# Substitutions in a minibinder against the Machinavirus chromosome partitioning protein ParB

The binder covers a helical stretch of ParB, together with neighbouring strands and loops that bring hydrophobic, polar and charged side chains to the surface. It is a 77-residue minibinder that meets this patch mainly through its second and third helices.

Target sequence: MGTYREGPESTVTHRSHDYSVDALLDIAERHSLVQIPVSRIEWILNETTLDDERVKNADTDYPIIVLHEGSLYIVLDGAHRLAKAVAEGRDTIAAKILVPANLPKPVR

Starting binder sequence: MVERIREELEELIRNSKYKEYLIKSLKMLEKLEAHGETDSEIIDVLIAAGEMFIERNPGSPLVPAVRELIRFLRSLQ

Co-folded model of the target and the binder:
């Protein structure tokens, strides 16, 4: 799997903890690729700062990472890919779904 | 229970200087309702979105309004 990696370590914050995106990708490699309804996860885009050029250039062939926590599906990686899928009117997007037990040790 | 959430959002929108986020929350509620989400699921999403907003924008002047919305949503659980 090829991923876009620019700059120093990418992190994502979830419930006041910071997680390495590289660590999430490593864990997600062992998970099955599934199609998740965009409607279950689209809400995250209201809370995410997006760069229009990055949305335009996003490659939705690379699965996003989603955390299934209780009743919630929370995008941990791939918001620009999701935004592109929404803009294209897609009903589903390729994802790897983790549960809280799968989360790596936070970096902070 | 969705109707009570809608009414509260509409009232907050009428009475708030910072109504942009509350309008987004109302639109999110409408999308979730249209996709057949249960009342409990809608409440969970709106709380999670509000908590995420505060975490990512702690200095925003919208934070007090978002906290009030979360407090209201939690009162419905």
């Amino acid at each position: 799997m090829g991923t876009y990696r620019e700059g120093p370590e990418s992190t994502v914050t979830h419930r006041s903890h910071d997680y390495s995106v590289d660590a999430l990708l490593d864990i997600a490699e062992r998970h099955s690729l599934v199609q998740i309804p965009v409607s279950r996860i689209e809400w995250i885009l209201n809370e995410t700062t997006l760069d229009d050029e990055r949305v335009k250039n996003a490659d939705t062939d690379y699965p996003i990472i989603v955390l299934h926590e209780g009743s919630l599906y929370i995008v941990l990686d791939g918001a620009h890919r999701l935004a592109k899928a929404v803009a294209e009117g897609r009903d589903t997007i390729a994802a790897k779904i983790l549960v809280p037990a799968n989360l790596p040790k936070p970096v902070r | 229970m969705v109707e009570r959430i809608r009414e509260e959002l509409e009232e907050l929108i009428r009475n708030s200087k910072y109504k942009e986020y509350l309008i987004k929350s109302l639109k999110m509620l409408e999308k979730l309702e249209a996709h057949g989400e249960t009342d409990s699921e809608i409440i969970d999403v709106l709380i999670a979105a509000g908590e995420m907003f505060i975490e990512r924008n702690p200095g925003s002047p919208l934070v007090p309004a978002v906290r009030e919305l979360i407090r209201f949503l939690r009162s419905l659980q």

All structures and binding outcomes here are computed, and none is measured. Each mutant is made from, and compared with, the best design so far, called the template. All substitutions are in the binder.

## A49Y + M52F

In binder helix 3, Ala49 rests against target Trp43 and Glu47, while Met52 contacts these and Ile44. The predicted effect on affinity is strongly detrimental. The mutant cannot be placed reliably on the target. Rigid aromatic rings may not fit where a methyl group and a flexible chain sit, though neither substitution is tested alone.

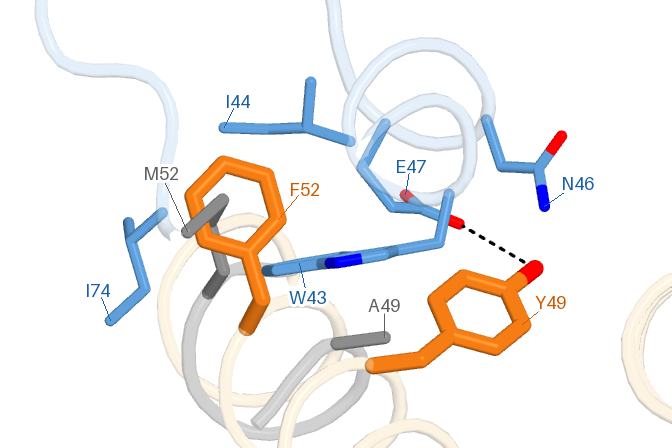
A49Y + M52F near target Trp43, Ile44 and Glu47, with old side chains in gray, new ones in orange and target residues in blue. These views use one predicted model apiece and draw its polar contacts as dashes; some don't hold up in repeat predictions, and the text doesn't count them.

## V45I + A49N

Val45 and Ala49 of helix 3 both lie against target Trp43. If these substitutions are introduced, binding is expected to weaken. Ile45 keeps the tryptophan contact, but Asn49 only grazes the target. Binder Phe53 and Arg56 settle against Glu47, while the salt bridge from binder Glu51 to target Arg15 is among the losses. A polar amide may suit the indole ring poorly, though Ile45 could also contribute.

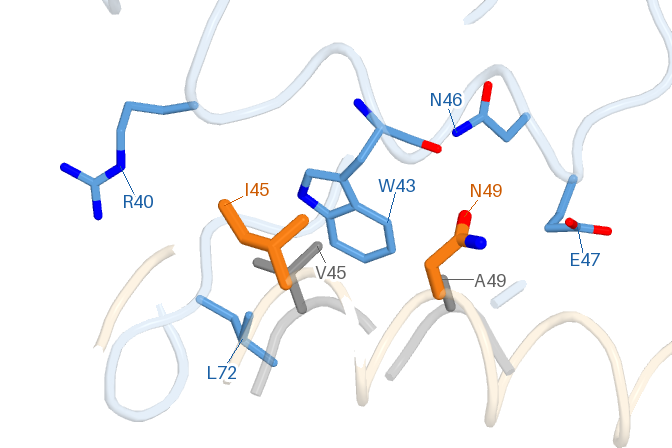
V45I + A49N near target Trp43, Asn46 and Glu47.

## E51M

Glu51 in helix 3 forms a salt bridge with target Arg15. The binder bearing E51M is predicted to engage the target less tightly than the template does. Met51 finds no lasting partner, suggesting that the negative charge is what makes this position useful.

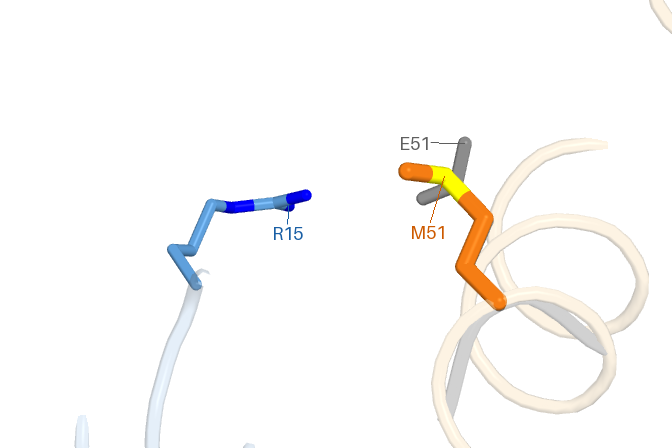
E51M beside target Arg15.

## M28F + D44E

Met28 in helix 2 touches target Trp43 and Asn46, and Asp44 in helix 3 hydrogen-bonds to target Ser71. Modelling marks this mutant as probably a much worse binder. No dependable bound arrangement emerges. Either the stiff phenyl ring or the longer acid could disturb the fit.

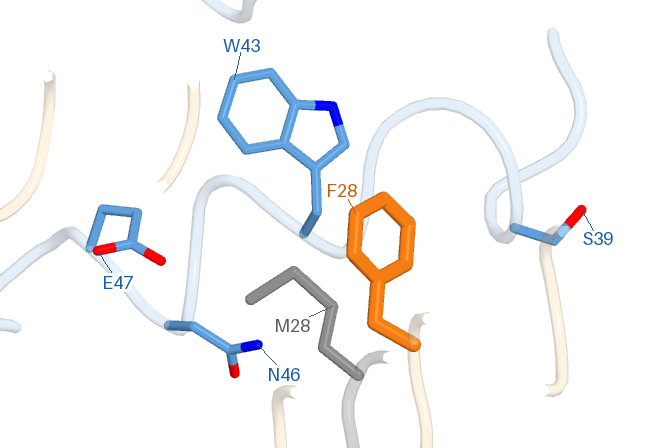
M28F near target Trp43 and Asn46.

## V45M

Binder Val45 sits against target Trp43. The computed effect of methionine on affinity is strongly detrimental. The binding mode becomes uncertain. Because this substitution stands alone, it suggests that hydrophobicity is insufficient here and that the compact shape of valine matters.

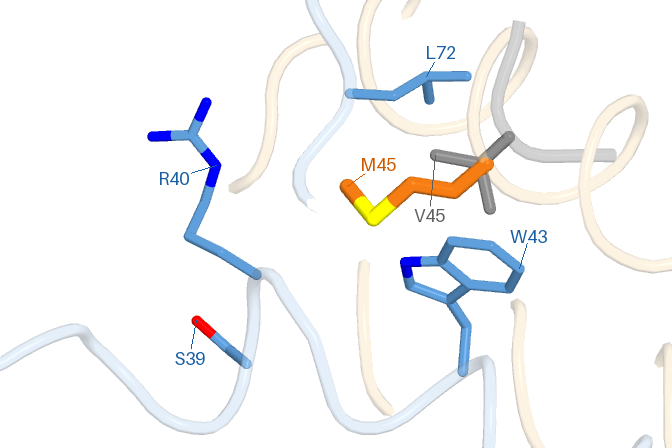
V45M near target Arg40, Trp43 and Leu72.

## H35N + V45L

His35 in helix 2 contacts target Ser39, and Val45 contacts Trp43. With both replaced, the prediction is impaired binding. Asn35 only brushes Ser39, whereas Leu45 reaches Leu72 as well as Trp43. Binder Glu41 loses its salt bridge to target Arg40, and Met28 leaves Asn46. The larger leucine may shift the helices, although its effect cannot be separated from that of Asn35.

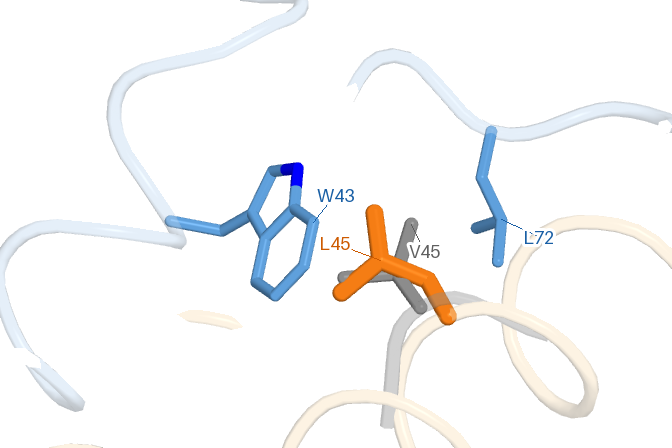
V45L beside target Trp43 and Leu72.

## A49I + E55R

Ala49 faces target Trp43 and Glu47, while Glu55 in helix 3 touches target Thr13 and hydrogen-bonds to the Ser16 backbone. This mutant is expected to hold the target far less tightly than the template does. Its placement is unresolved. Isoleucine may crowd Trp43, and arginine replaces a hydrogen-bond acceptor with a positive group near target Arg15.

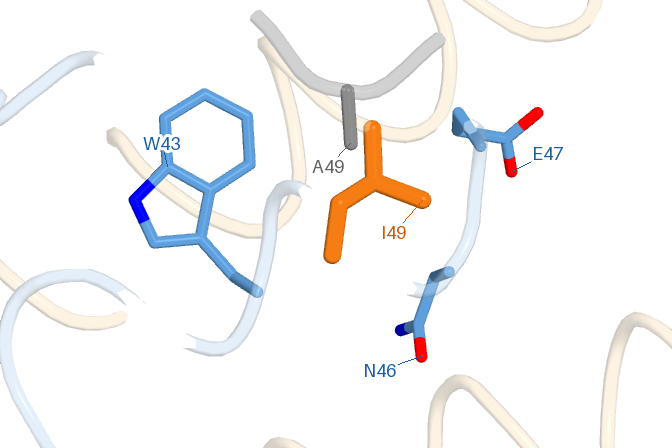
A49I near target Trp43, Asn46 and Glu47.

## R56M

Arg56 in helix 3 hydrogen-bonds to the backbone of target Glu47. The calculation indicates a much worse binder. Met56 makes no persistent contact, and binder Glu55 separates from Thr13. The methionine side chain cannot donate a hydrogen bond, so this end of the helix probably loses an anchor.

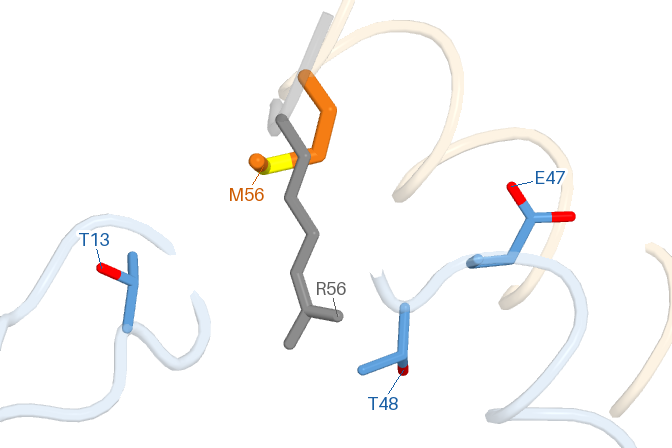
R56M near target Thr13, Glu47 and Thr48.

## M28K + A49V

Binder Met28 and Ala49 approach target Trp43 from different helices. The modelled effect on affinity is severely detrimental. No trustworthy complex is obtained. A charge beside the indole or added bulk at position 49 could each be responsible.

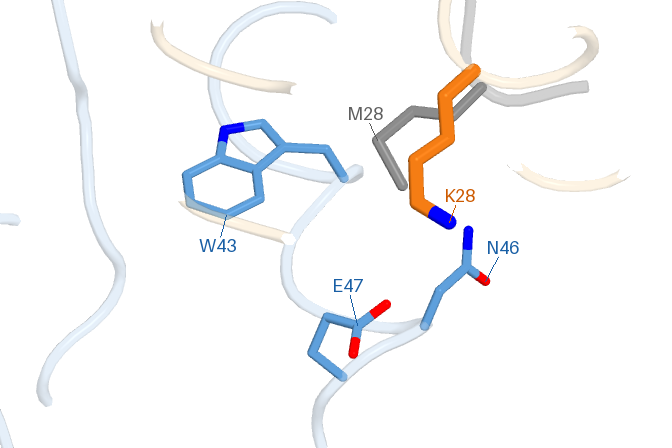
M28K near target Trp43, Asn46 and Glu47.

## K24Y

Lys24 in helix 2 makes only glancing contact with target Asn46. If tyrosine is introduced, the predicted verdict is a large impairment. Tyr24 hydrogen-bonds to the Trp43 backbone and lies against Asn46, and binder Arg56 closes on Glu47. However, binder Met28, Glu41 and Glu55 lose their hold on Asn46, Arg40 and Thr13, respectively. The ring may win its local contacts by displacing the rest of the interface.

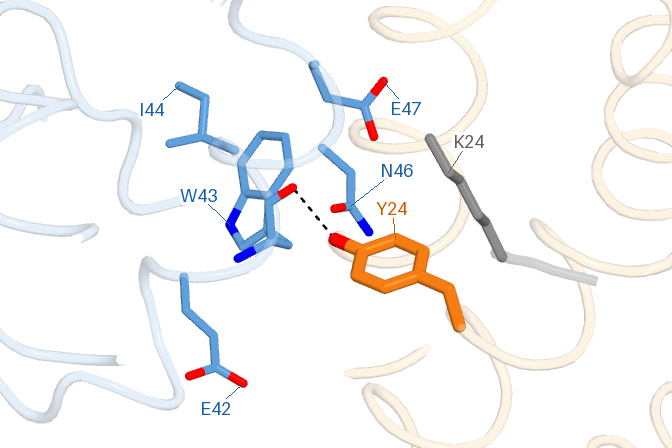
K24Y near target Trp43, Asn46 and Glu47.

## E8K + E41Q

Glu8 in helix 1 has no stable target contact, and Glu41 in helix 3 forms a salt bridge with target Arg40. This mutant is predicted to engage the target more tightly than the template does, and it becomes the new template.

Lys8 also stays clear of the target. Gln41 trades the salt bridge for a hydrogen bond to the Ser71 backbone, and binder Glu55 gains one to Ser16, while the contacts of Met28 with Asn46 and Glu55 with Thr13 lapse. A neutral amide may suit this edge, but the pair also makes the binder less negative, and neither substitution can be credited alone.

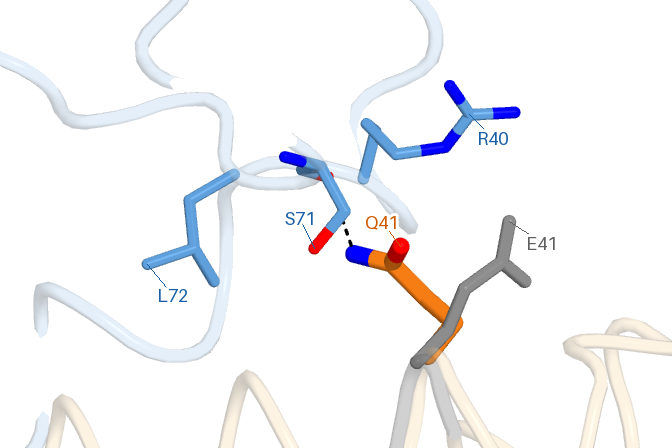
E41Q near target Arg40, Ser71 and Leu72.

## M52L + R56I

Binder Met52 spans target Trp43, Ile44 and Glu47, and Arg56 bonds to the Glu47 backbone. The models point to a far weaker binder. Leu52 keeps Glu47 but exchanges Trp43 and Ile44 for target Met1, and Ile56 makes only marginal contacts. Binder His35 gains a hydrogen bond to Ser39, but the polar links from Gln41, Glu51 and Glu55 to Ser71, Arg15 and Ser16 break. As with R56M, removing the donor is a plausible cause, perhaps compounded by the shorter reach of leucine.

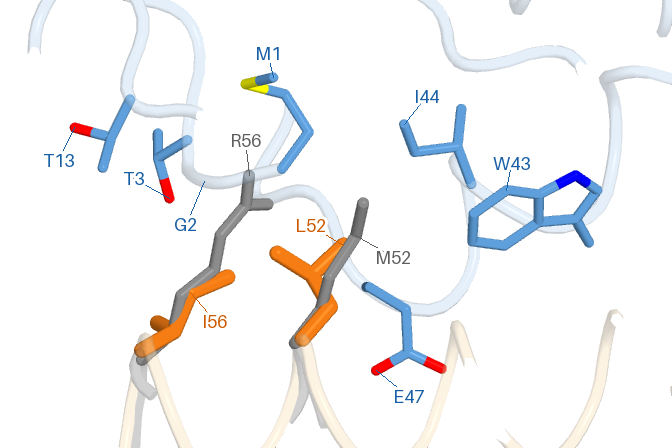
M52L + R56I near target Met1, Trp43, Ile44 and Glu47.

## E37I

Glu37, in the loop between binder helices 2 and 3, forms a salt bridge with target Arg40. The predicted effect on affinity is beneficial, and E37I joins the template. Ile37 only skims Ser39 and Arg40, and binder Gln41 loses its bond to Ser71. The contacts do not explain the gain, although an exposed salt bridge often contributes little once the cost of desolvation is paid.

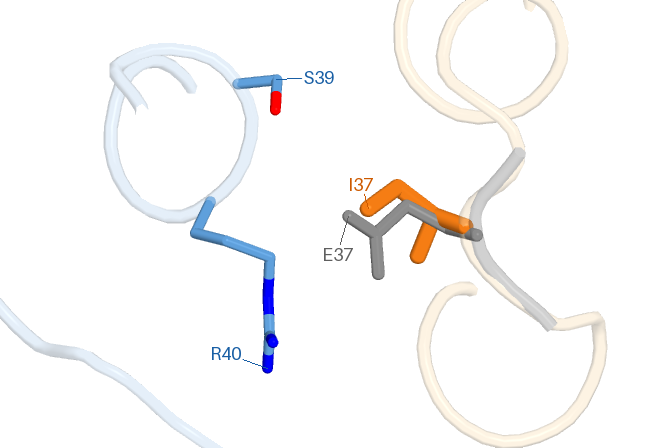
E37I beside target Ser39 and Arg40.

## Q41E + A48L

Binder Gln41 now lies at the fringe of target Arg40, and Ala48 in helix 3 touches Leu72. With these substitutions, binding is expected to be impaired. Glu41 regains the Arg40 salt bridge and touches Ser71, and Leu48 reaches Trp43, Leu72 and Ile74. Binder Met28 moves from Glu42 to Asn46, and Glu55 loses its bond to the Ser16 backbone. Leucine may wedge the helix outward, or the restored acid may be unfavourable.

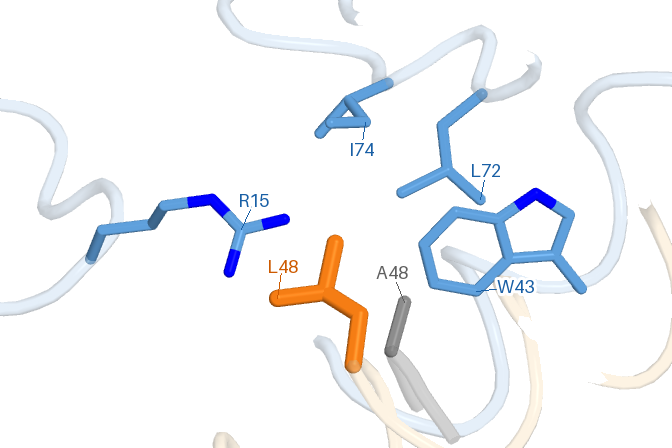
A48L near target Trp43, Leu72 and Ile74.

## L32F

Leu32 in helix 2 has only a faint contact with target Ser39. The binder bearing L32F is computed to engage the target much less tightly than the template does. Phe32 reaches Trp43, while binder Met28 loses Glu42. The ring may crowd the side chains already surrounding the tryptophan.

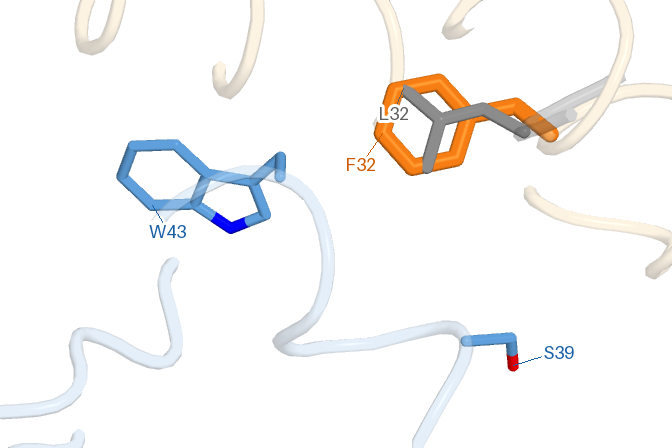
L32F beside target Ser39 and Trp43.

## Q41E + A65S

Binder Gln41 scarcely meets target Arg40, and Ala65 in helix 4 has no sustained target contact. The prediction is a much poorer binder. Glu41 again pairs with Arg40, Met28 again shifts from Glu42 to Asn46, and Ser65 remains off the interface. Both mutants that restore Glu41 fare worse, which hints that the acid is unfavourable, but serine could also destabilise helix 4.

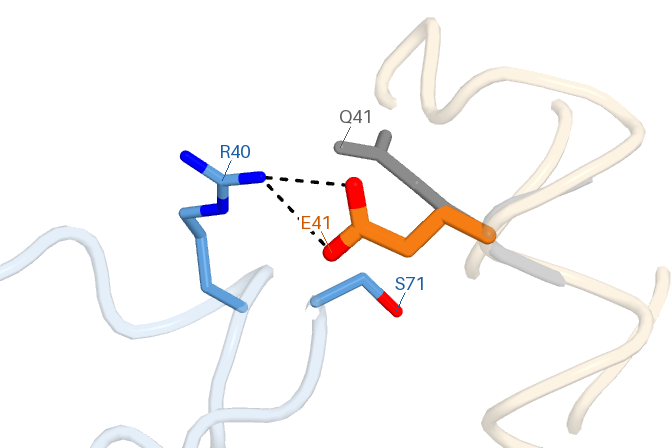
Q41E near target Arg40 and Ser71.

## The resulting design

The best design carries E8K + E37I + E41Q. It is predicted to bind far better than the starting binder, and its interface is modelled with confidence.

Final binder sequence: MVERIREKLEELIRNSKYKEYLIKSLKMLEKLEAHGITDSQIIDVLIAAGEMFIERNPGSPLVPAVRELIRFLRSLQ

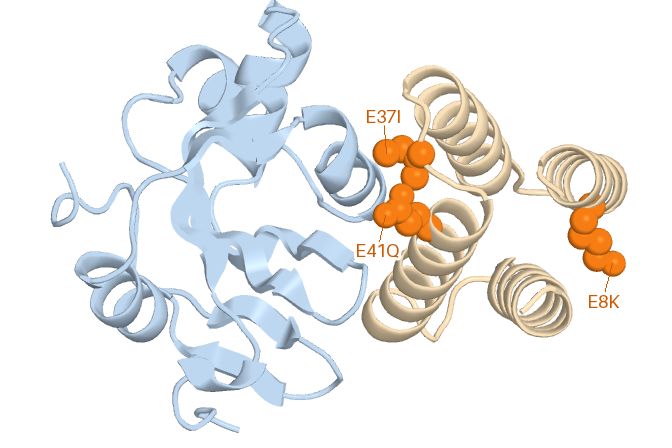
The final complex, with the target in pale blue, the binder in pale orange and side chains that differ from the start as orange spheres.

## What the predictions favor on this target

The interface centres on target Trp43, which is contacted by binder Met28, Val45, Ala49 and Met52, with Ala48 against nearby Leu72. The predictions favor compact nonpolar side chains at 45, 48 and 49 and flexible methionines at 28 and 52. Of these positions, only 45 is tested in isolation.

Around this core, single substitutions support an acid at binder position 51 for target Arg15 and a hydrogen-bond donor, here arginine, at 56 for the Glu47 backbone. The final model also pairs binder Tyr21 with Glu47, Lys31 with Glu42, His35 with Ser39, Asp44 with Ser71 and Glu55 with Ser16, although these are not individually tested.

Near target Arg40, the predictions favor isoleucine over glutamate at binder position 37 and, less certainly, glutamine at 41. They disfavor aromatic rings at 24 and 32, extra bulk around Trp43, and hydrophobic replacements at 51 and 56, and they show that an added contact need not mean tighter predicted binding.